A nanobody against an autophagy-related protein from Blepharisma stoltei

The starting design was a nanobody that laid its CDR3 along a strand of the target, an autophagy-related protein from Blepharisma stoltei, while CDR1, CDR2 and part of the framework leaned on a neighbouring helix. The structures and binding effects here are all model predictions, and experiments might show something different.

Target sequence: MSESIMFNYKAQNPLEKRKAECESIMKSWPDRIPIILEKDPRSQLESIQKFKFLCPYDYTVQKFLTSIRLKVNLPKDVALFLFVNGIDLMTGDSTMKEIYERKKDEDGFIYLNYSDHPVLGG

Starting nanobody, numbered sequentially rather than by an antibody scheme: QVQLQESGGGLVQPGGSLRLSCAASGRTSSNYVASWFRQAPGKEREFVATAGRSGGKTFYADSVQGRFTVSRDNAKNTVYLQMNSLKPEDTAVYYCAIYQLGRFLIYEVYWGQGTQVTVSS

Folding the sequences together gives this model.
């Protein structure tokens, strides 16, 4: 049986703790999007240790990718892809605000995976 | 790196008051968010109160609204939790947390080691 995508942050933190954290940061930075970013488990990239991000609401996906690329420490010739919940490939022209409003989790975070491969669904 | 030390916990009778302090040391920005959490034996850690960034809002869990007040002294890098009308169900280890925005859009969370509050006759 194939294992579904599971975020370590969710596995290690009960819902009430995640909601409380998210509420605190969103009330304090109302113009930012709270993001949990973890490696797609199918990717050979290294996992990042600091996985919690606050992205300005008006960034495009491309601008967000550019801002975090150095943190993910990818070689120059490696493409970086983002997926919401390990399923939906994010396109560079979309705004982070639009994606967040449609795909945010019940705890208030949006959960993203990074990968070196464009994984396509069905 | 930021280190947090809570203090002010202790044993108090129902109806009593305590004031907790959370002193931050290390590289803090003046623009951090501070929150208090608590954890009773056998229960999950739960939210208590938040002091927003400078000039920001405070907010409280329903269970402590009206009894607890959070405040901060930016000059001393210290956050306070004034706890009045204490009840046995407030018994817990109280933790402070600080959130601050870092480089590459990363935000960081730092936790204290906790201070015990016991409300019992």
């Amino acid at each position: 049986m194939s294992e579904s995508i599971m975020f370590n942050y969710k596995a290690q933190n009960p819902l009430e703790k995640r909601k409380a954290e998210c509420e605190s940061i969103m009330k304090s930075w109302p113009d930012r999007i709270p993001i949990i970013l973890e490696k797609d488990p199918r990717s050979q990239l290294e996992s990042i240790q600091k996985f919690k991000f606050l992205c300005p609401y008006d960034y495009t996906v491309q601008k967000f990718l550019t801002s975090i690329r150095l943190k993910v420490n990818l070689p120059k010739d490696v493409a970086l892809f983002l997926f919401v919940n390990g399923i939906d490939l994010m396109t560079g022209d979309s705004t982070m605000k639009e994606i967040y409003e449609r795909k945010k989790d019940e705890d208030g975070f949006i959960y993203l995976n990074y990968s070196d491969h464009p994984v396509l669904g069905g | 790196q930021v280190q947090l030390q809570e203090s002010g916990g202790g044993l108090v009778q129902p109806g009593g008051s305590l004031r907790l302090s959370c002193a931050a040391s290390g590289r803090t920005s003046s623009n951090y968010v501070a929150s208090w959490f608590r954890q009773a034996p056998g229960k999950e850690r739960e939210f208590v109160a938040t002091a927003g960034r400078s000039g920001g809002k405070t907010f409280y869990a329903d269970s402590v609204q009206g009894r607890f007040t959070v405040s901060r002294d930016n000059a001393k890098n210290t956050v306070y939790l004034q706890m009045n009308s204490l009840k046995p169900e407030d018994t817990a280890v109280y933790y402070c947390a600080i959130y601050q925005l870092g480089r590459f859009l990363i935000y960081e969370v730092y936790w204290g080691q906790g201070t015990q509050v016991t409300v019992s006759s």

In CDR3, the binder's L105 and Y107 made backbone hydrogen bonds to the target's L54 and K52, and their side chains lay against largely hydrophobic surfaces. The binder's S35 and T50 hydrogen-bonded to S24 on the target helix, and its V33, R53 and L101 gathered around the target's W29.

The first trial was V33Y in CDR1, and versus the starting design it was predicted to be a far weaker binder. The valine had rested against the target's S28 and W29. With tyrosine no reliable pose emerged, which suggests there was no room for a ring.

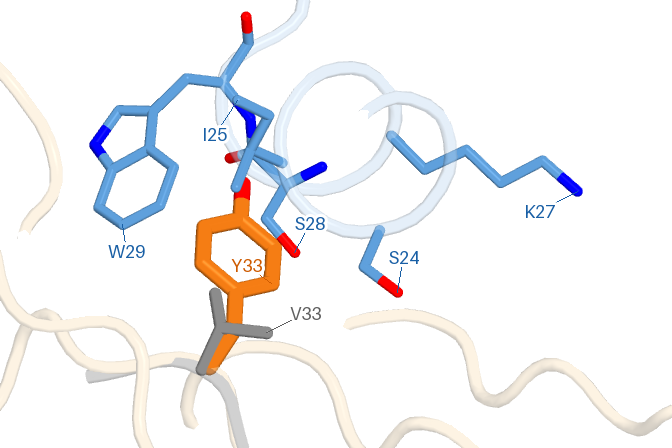
V33Y laid onto the earlier pose by target residues S24, I25, K27, S28 and W29, with the old side chain gray, the new one orange and the target blue. These views use one predicted model apiece and draw its polar contacts as dashes; the text follows the consensus of the predictions, so the two can differ.

When S35T was made, just past CDR1's contact with the target helix, predicted binding stayed about where it was. Threonine kept serine's hydrogen bond to the target's S24, and its extra methyl brought no evident gain. The mutation was not kept.

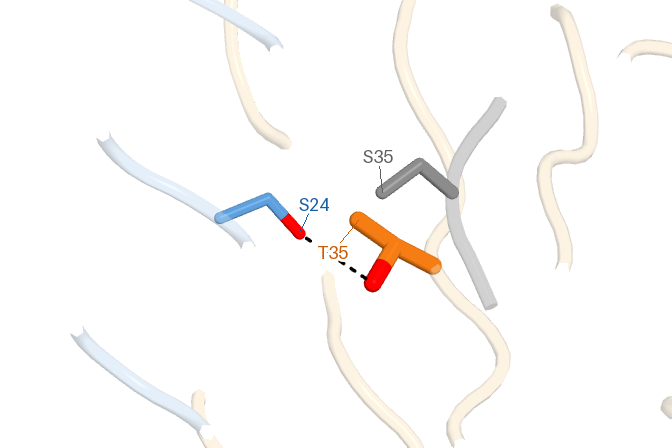
S35T with the target's S24.

L101I in CDR3 weakened predicted binding. Isoleucine touched the same target residues as leucine, W29, R32 and L54, and the binder's F37 even gained contact with the target's S24. The contacts do not explain the loss, though branching nearer the backbone may have fitted less well.

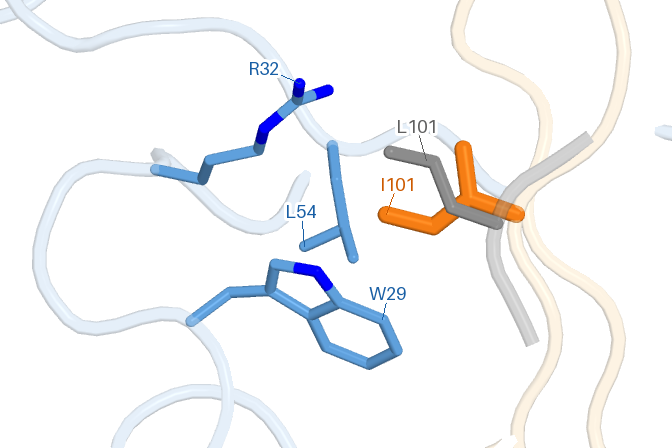
L101I with the target's W29, R32 and L54.

Carrying V33L, the binder was expected to attach far less firmly. As with tyrosine, the model found no convincing pose. Leucine is only a little larger than valine, so the space beside the target's S28 and W29 was probably tight already.

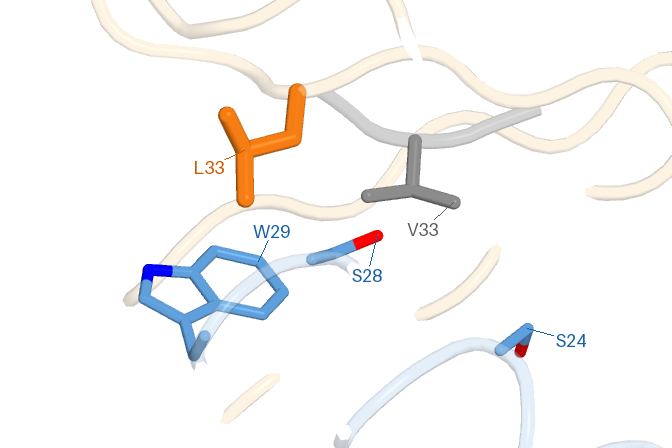
V33L with the target's S24, S28 and W29.

The Y99F and F104G variant, altered twice in CDR3, roughly matched the starting design in predicted binding. F99 kept the tyrosine's contacts with the target's E21, S24 and I25 and added W29, while G104 gave up the ring's packing on the target's L70 and K71. The binder's framework also picked up contacts with the helix. Gains and losses may have cancelled, and the pair was not kept.

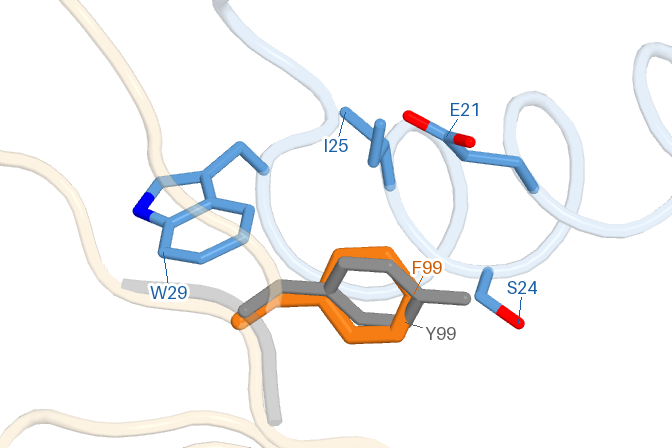
Y99F with the target's E21, S24, I25 and W29.

With V33A and Y99F introduced together, the predicted verdict was improvement, and this became the best design so far. A33 left the target's S28 but stayed on W29, and F99 lay against the target's S24, I25 and W29. Relief of crowding would fit the failure of larger residues at 33, although neither mutation was tested alone.

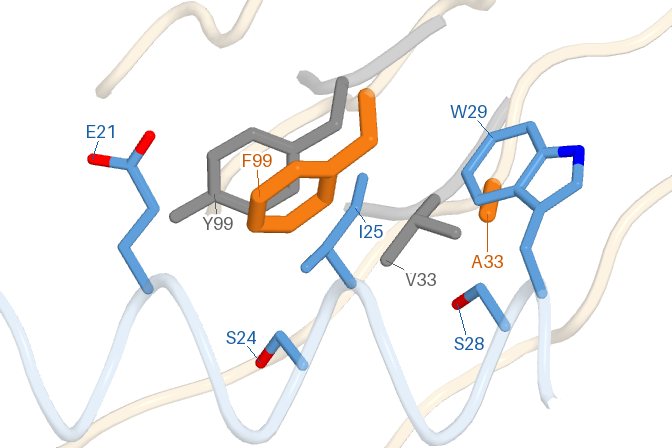
Y99F and V33A with the target's E21, S24, I25, S28 and W29.

Versus the best design so far, N31D in CDR1 was predicted to be the stronger binder, and it was carried forward. Asparagine and aspartate both merely grazed the target's W29, so the contacts offer no explanation. A negative charge might suit this lysine-rich face of the target at longer range.

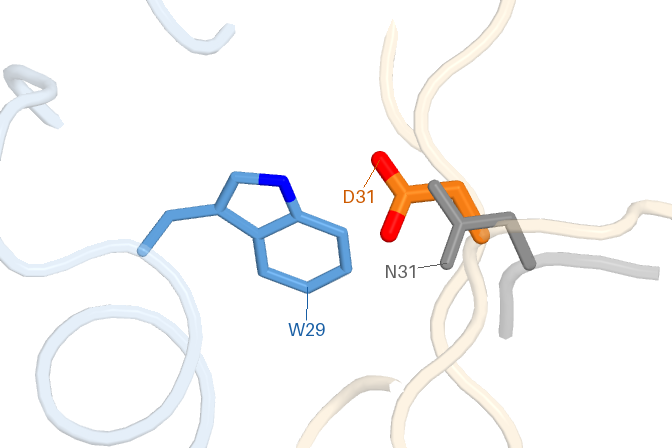
N31D with the target's W29.

Making I106T in CDR3 left predicted binding essentially unchanged, and isoleucine stayed. Threonine lost contact with the target's K50 but held on to F53 and K71. A smaller, more polar side chain of similar branching was apparently enough here.

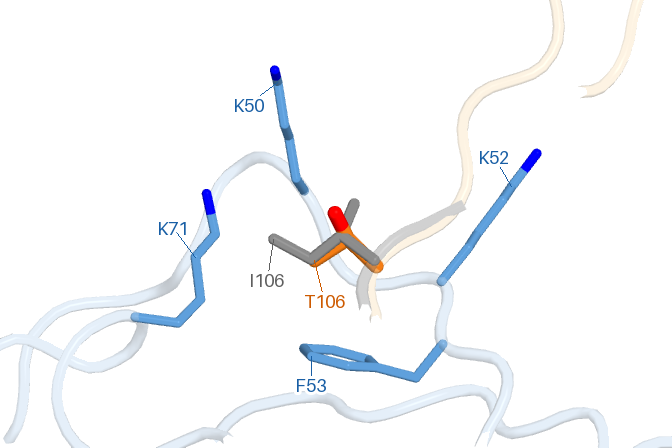
I106T with the target's K50, K52, F53 and K71.

S35A with F104Y also made little difference to computed binding, and neither was kept. Alanine gave up the hydrogen bond to the target's S24, while tyrosine sat on the target's L70 and K71 as phenylalanine had. Unless the two changes offset each other, that hydrogen bond was contributing little.

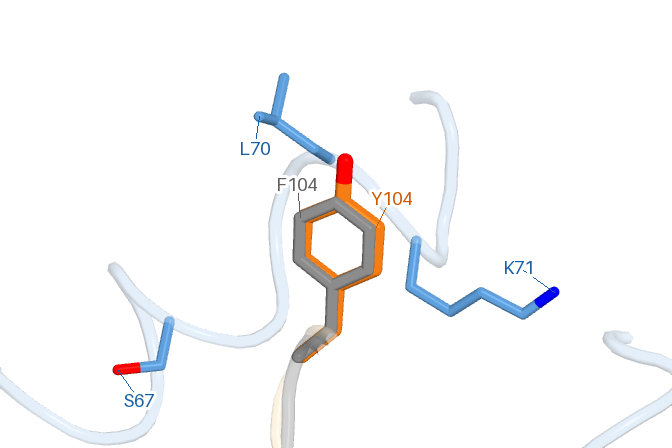
F104Y with the target's S67, L70 and K71.

Carrying Y32R in CDR1 and V109S in CDR3, the binder was predicted to attach more firmly, and this became the best design so far. Valine had only brushed the target's E21 and K52, whereas serine hydrogen-bonded to K52, a sensible match for a charged patch. The new arginine hardly reached the target's W29, but the binder's neighbouring D31 now packed against that tryptophan and hydrogen-bonded to it. Either mutation, or both, could account for the gain.

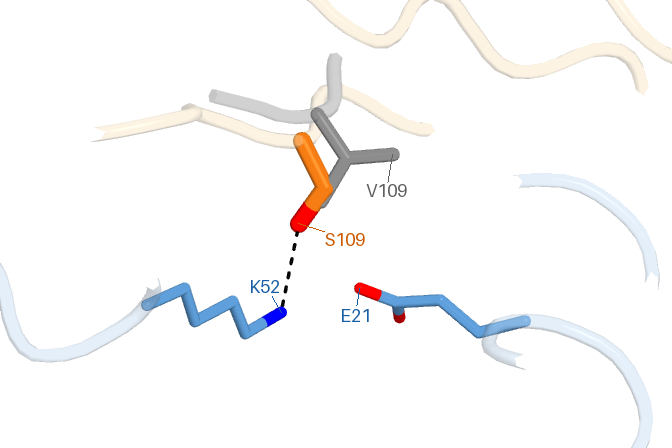
V109S with the target's E21 and K52.

The S35D and Y107R variant fell far below the best design so far in predicted binding, and no dependable pose was found. The binder's Y107 had hydrogen-bonded to the target's E21 and packed among I25, K52, F53, L54 and F109. An arginine in that mostly hydrophobic site is a plausible culprit, but so is an aspartate pressed against the helix.

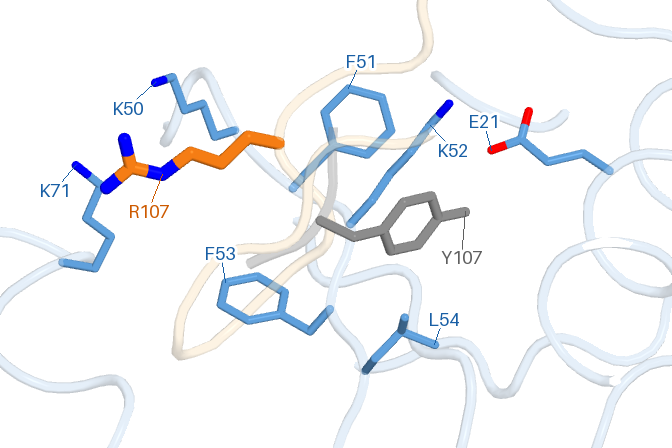
Y107R laid onto the earlier pose, with the target's E21, K50, F51, K52, F53, L54 and K71.

For F104W with L105M, the predicted verdict was severe impairment, again without a credible pose. The binder's F104 had covered the target's L70 and K71, and its L105 had sat among the target's C55, P56, Y59, F64 and S67. A bulkier ring beside a longer side chain may have disrupted this stretch of CDR3, though the blame cannot be divided.

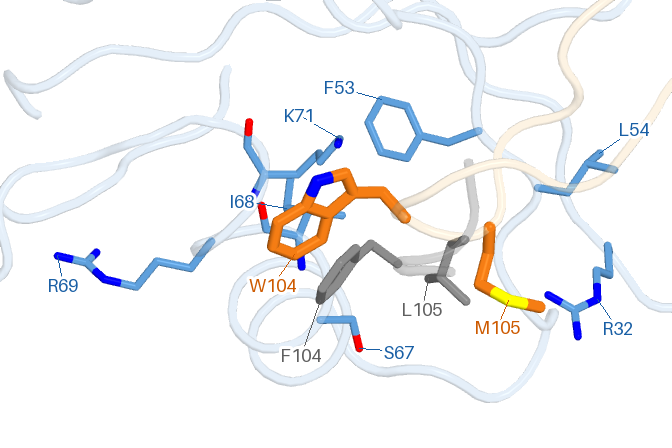
L105M and F104W laid onto the earlier pose, with the target's R32, F53, L54, S67, I68, R69 and K71.

Versus the best design so far, L105E was predicted to be about an equally good binder, and leucine was retained. Glutamate kept the backbone hydrogen bond to the target's L54 and the packing on P56 and Y59, but lost C55, F64 and S67. In exchange it formed a salt bridge with the target's R32 and a hydrogen bond to its Y59. Polar partners at the pocket's rim seem to have repaid the lost hydrophobic contact.

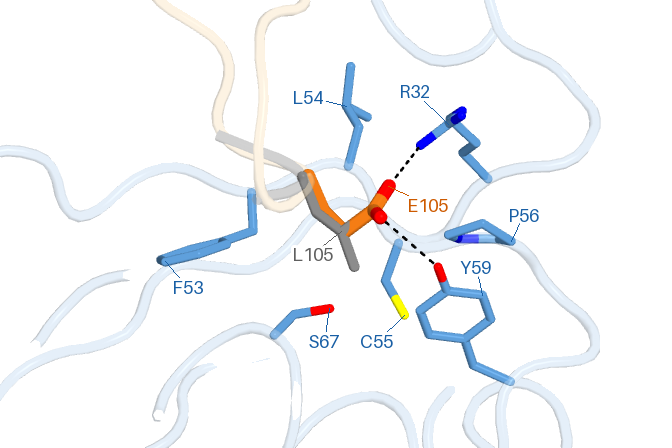
L105E with the target's R32, F53, L54, C55, P56, Y59 and S67.

When G52Y in CDR2 and S109E were made together, predicted binding dropped sharply. Glycine had only skimmed the target's S28, and tyrosine hydrogen-bonded to the backbone of the target's K27. E109 formed a salt bridge with the target's K52 but also came close to the like-charged E21, and the binder's D31 and A33 both lost their hold on the target's W29. Repulsion, added bulk or both may have outweighed the new bonds.

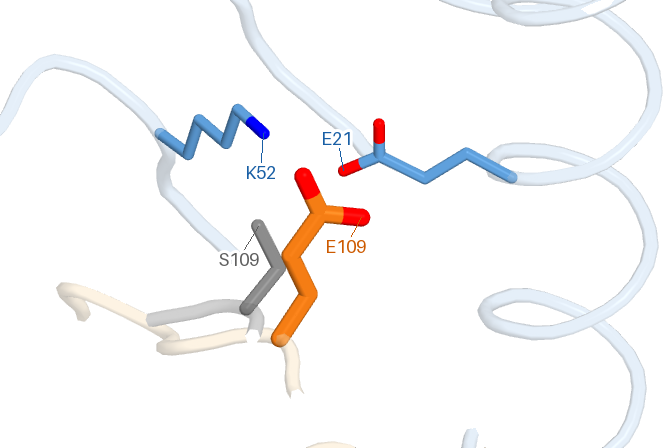
S109E with the target's E21 and K52.

L101G with L105R weakened predicted binding. Glycine surrendered the leucine's packing on the target's W29, R32 and L54, while R105 kept only the backbone bond to L54 and contact with P56. Both sites lost hydrophobic cover, and a positive charge near the target's R32 would be a poorer match than glutamate had been.

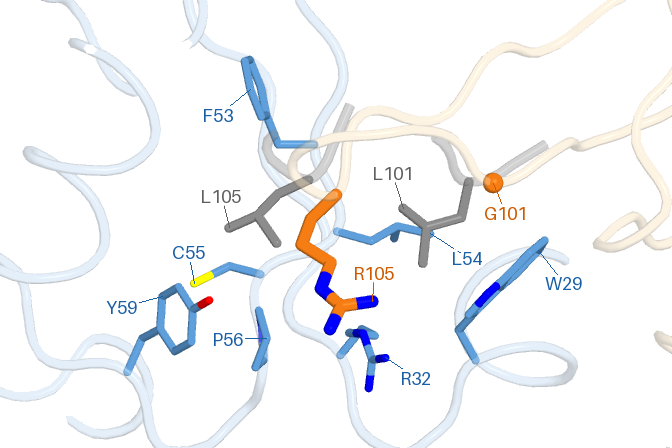
L105R and L101G with the target's W29, R32, F53, L54, C55, P56 and Y59.

Carrying D31F, the binder was expected to attach less firmly. Aspartate had both hydrogen-bonded to and packed against the target's W29, whereas phenylalanine scarcely met it. Together with the earlier gain over asparagine, this suggests a preference for a small acidic side chain.

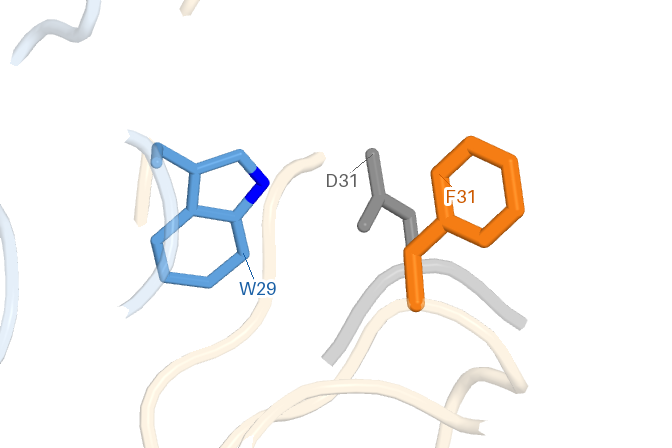
D31F with the target's W29.

The R53S and Y107F variant underperformed the best design so far in predicted binding. In CDR2, serine gained a hydrogen bond to the target's W29 but lost the arginine's packing on S28. F107 preserved the backbone pairing and most of the ring contacts, but lost the target's F109 and the hydrogen bond to E21. The missing hydroxyl may have mattered, though the binder's S109 took over bonding to E21 and the two mutations were not separated.

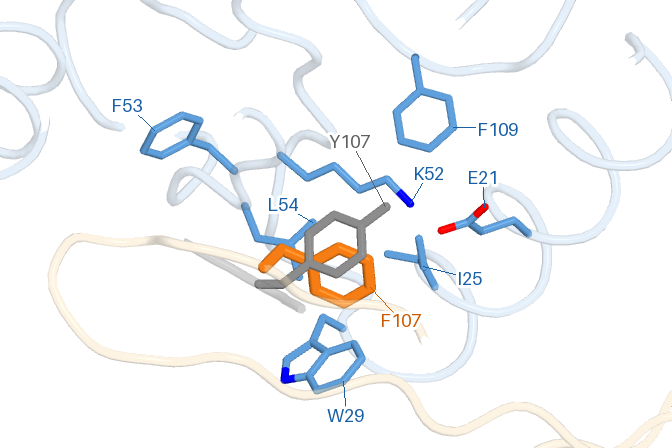
Y107F with the target's E21, I25, W29, K52, F53, L54 and F109.

With F59L in CDR2 and E108G in CDR3, the predicted verdict was a large impairment. Leucine still lay against the target's K27, but glycine lost the salt bridge and packing with the target's K50. The pose shifted, and the binder's F104 made a new backbone pairing with the target's L54. Losing a charged anchor while loosening the backbone could have let CDR3 slip, although the smaller side chain at 59 may have contributed.

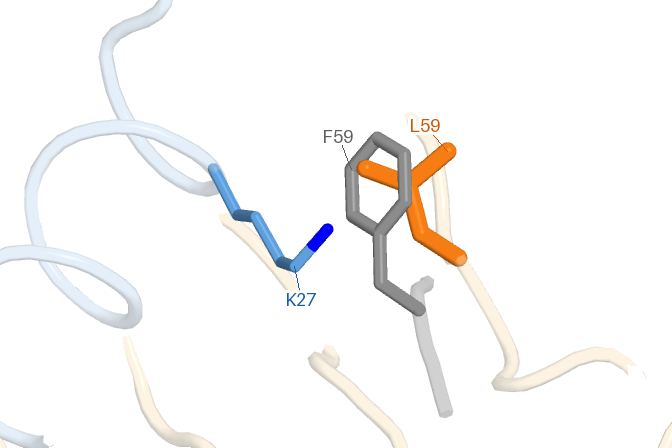
F59L with the target's K27.

The best design overall carried N31D, Y32R, V33A, Y99F and V109S. It was predicted to bind far better than the start, with a confidently modelled interface.

Final sequence: QVQLQESGGGLVQPGGSLRLSCAASGRTSSDRAASWFRQAPGKEREFVATAGRSGGKTFYADSVQGRFTVSRDNAKNTVYLQMNSLKPEDTAVYYCAIFQLGRFLIYESYWGQGTQVTVSS

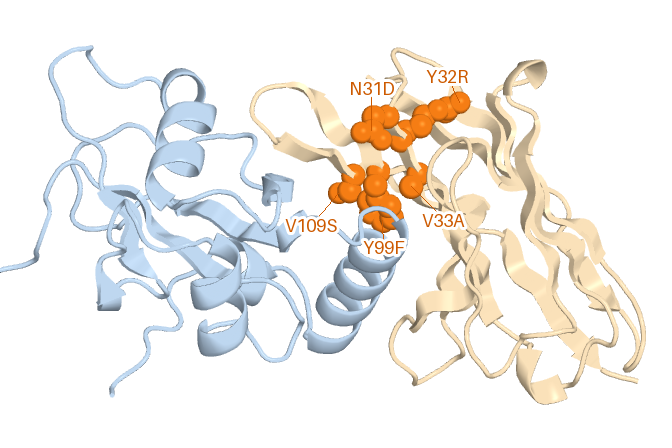
The final complex, with the target pale blue, the binder pale orange and the side chains that differ from the start as orange spheres.

For this target, the predictions favor a CDR3 that pairs with the strand at K52 and L54 through binder positions 107 and 105. They favor tyrosine at 107, leucine or glutamate at 105, and an acid at 108 facing the target's K50. Around the target's W29, the best arrangement had leucine at binder position 101, phenylalanine at 99, alanine at 33 and aspartate at 31, with arginines at 32 and 53. Serine at 109 suited the spot between the target's E21 and K52, while binder positions 35, 104 and 106 tolerated modest changes.

The clearest things to avoid are anything larger than valine at 33, isoleucine at 101 and phenylalanine at 31. On the less certain evidence of paired mutations, the predictions also disfavor arginine at 105 or 107, acids at 35 or 109, glycine at 101 or 108, a bulky residue at 52, and tryptophan at 104 beside methionine at 105.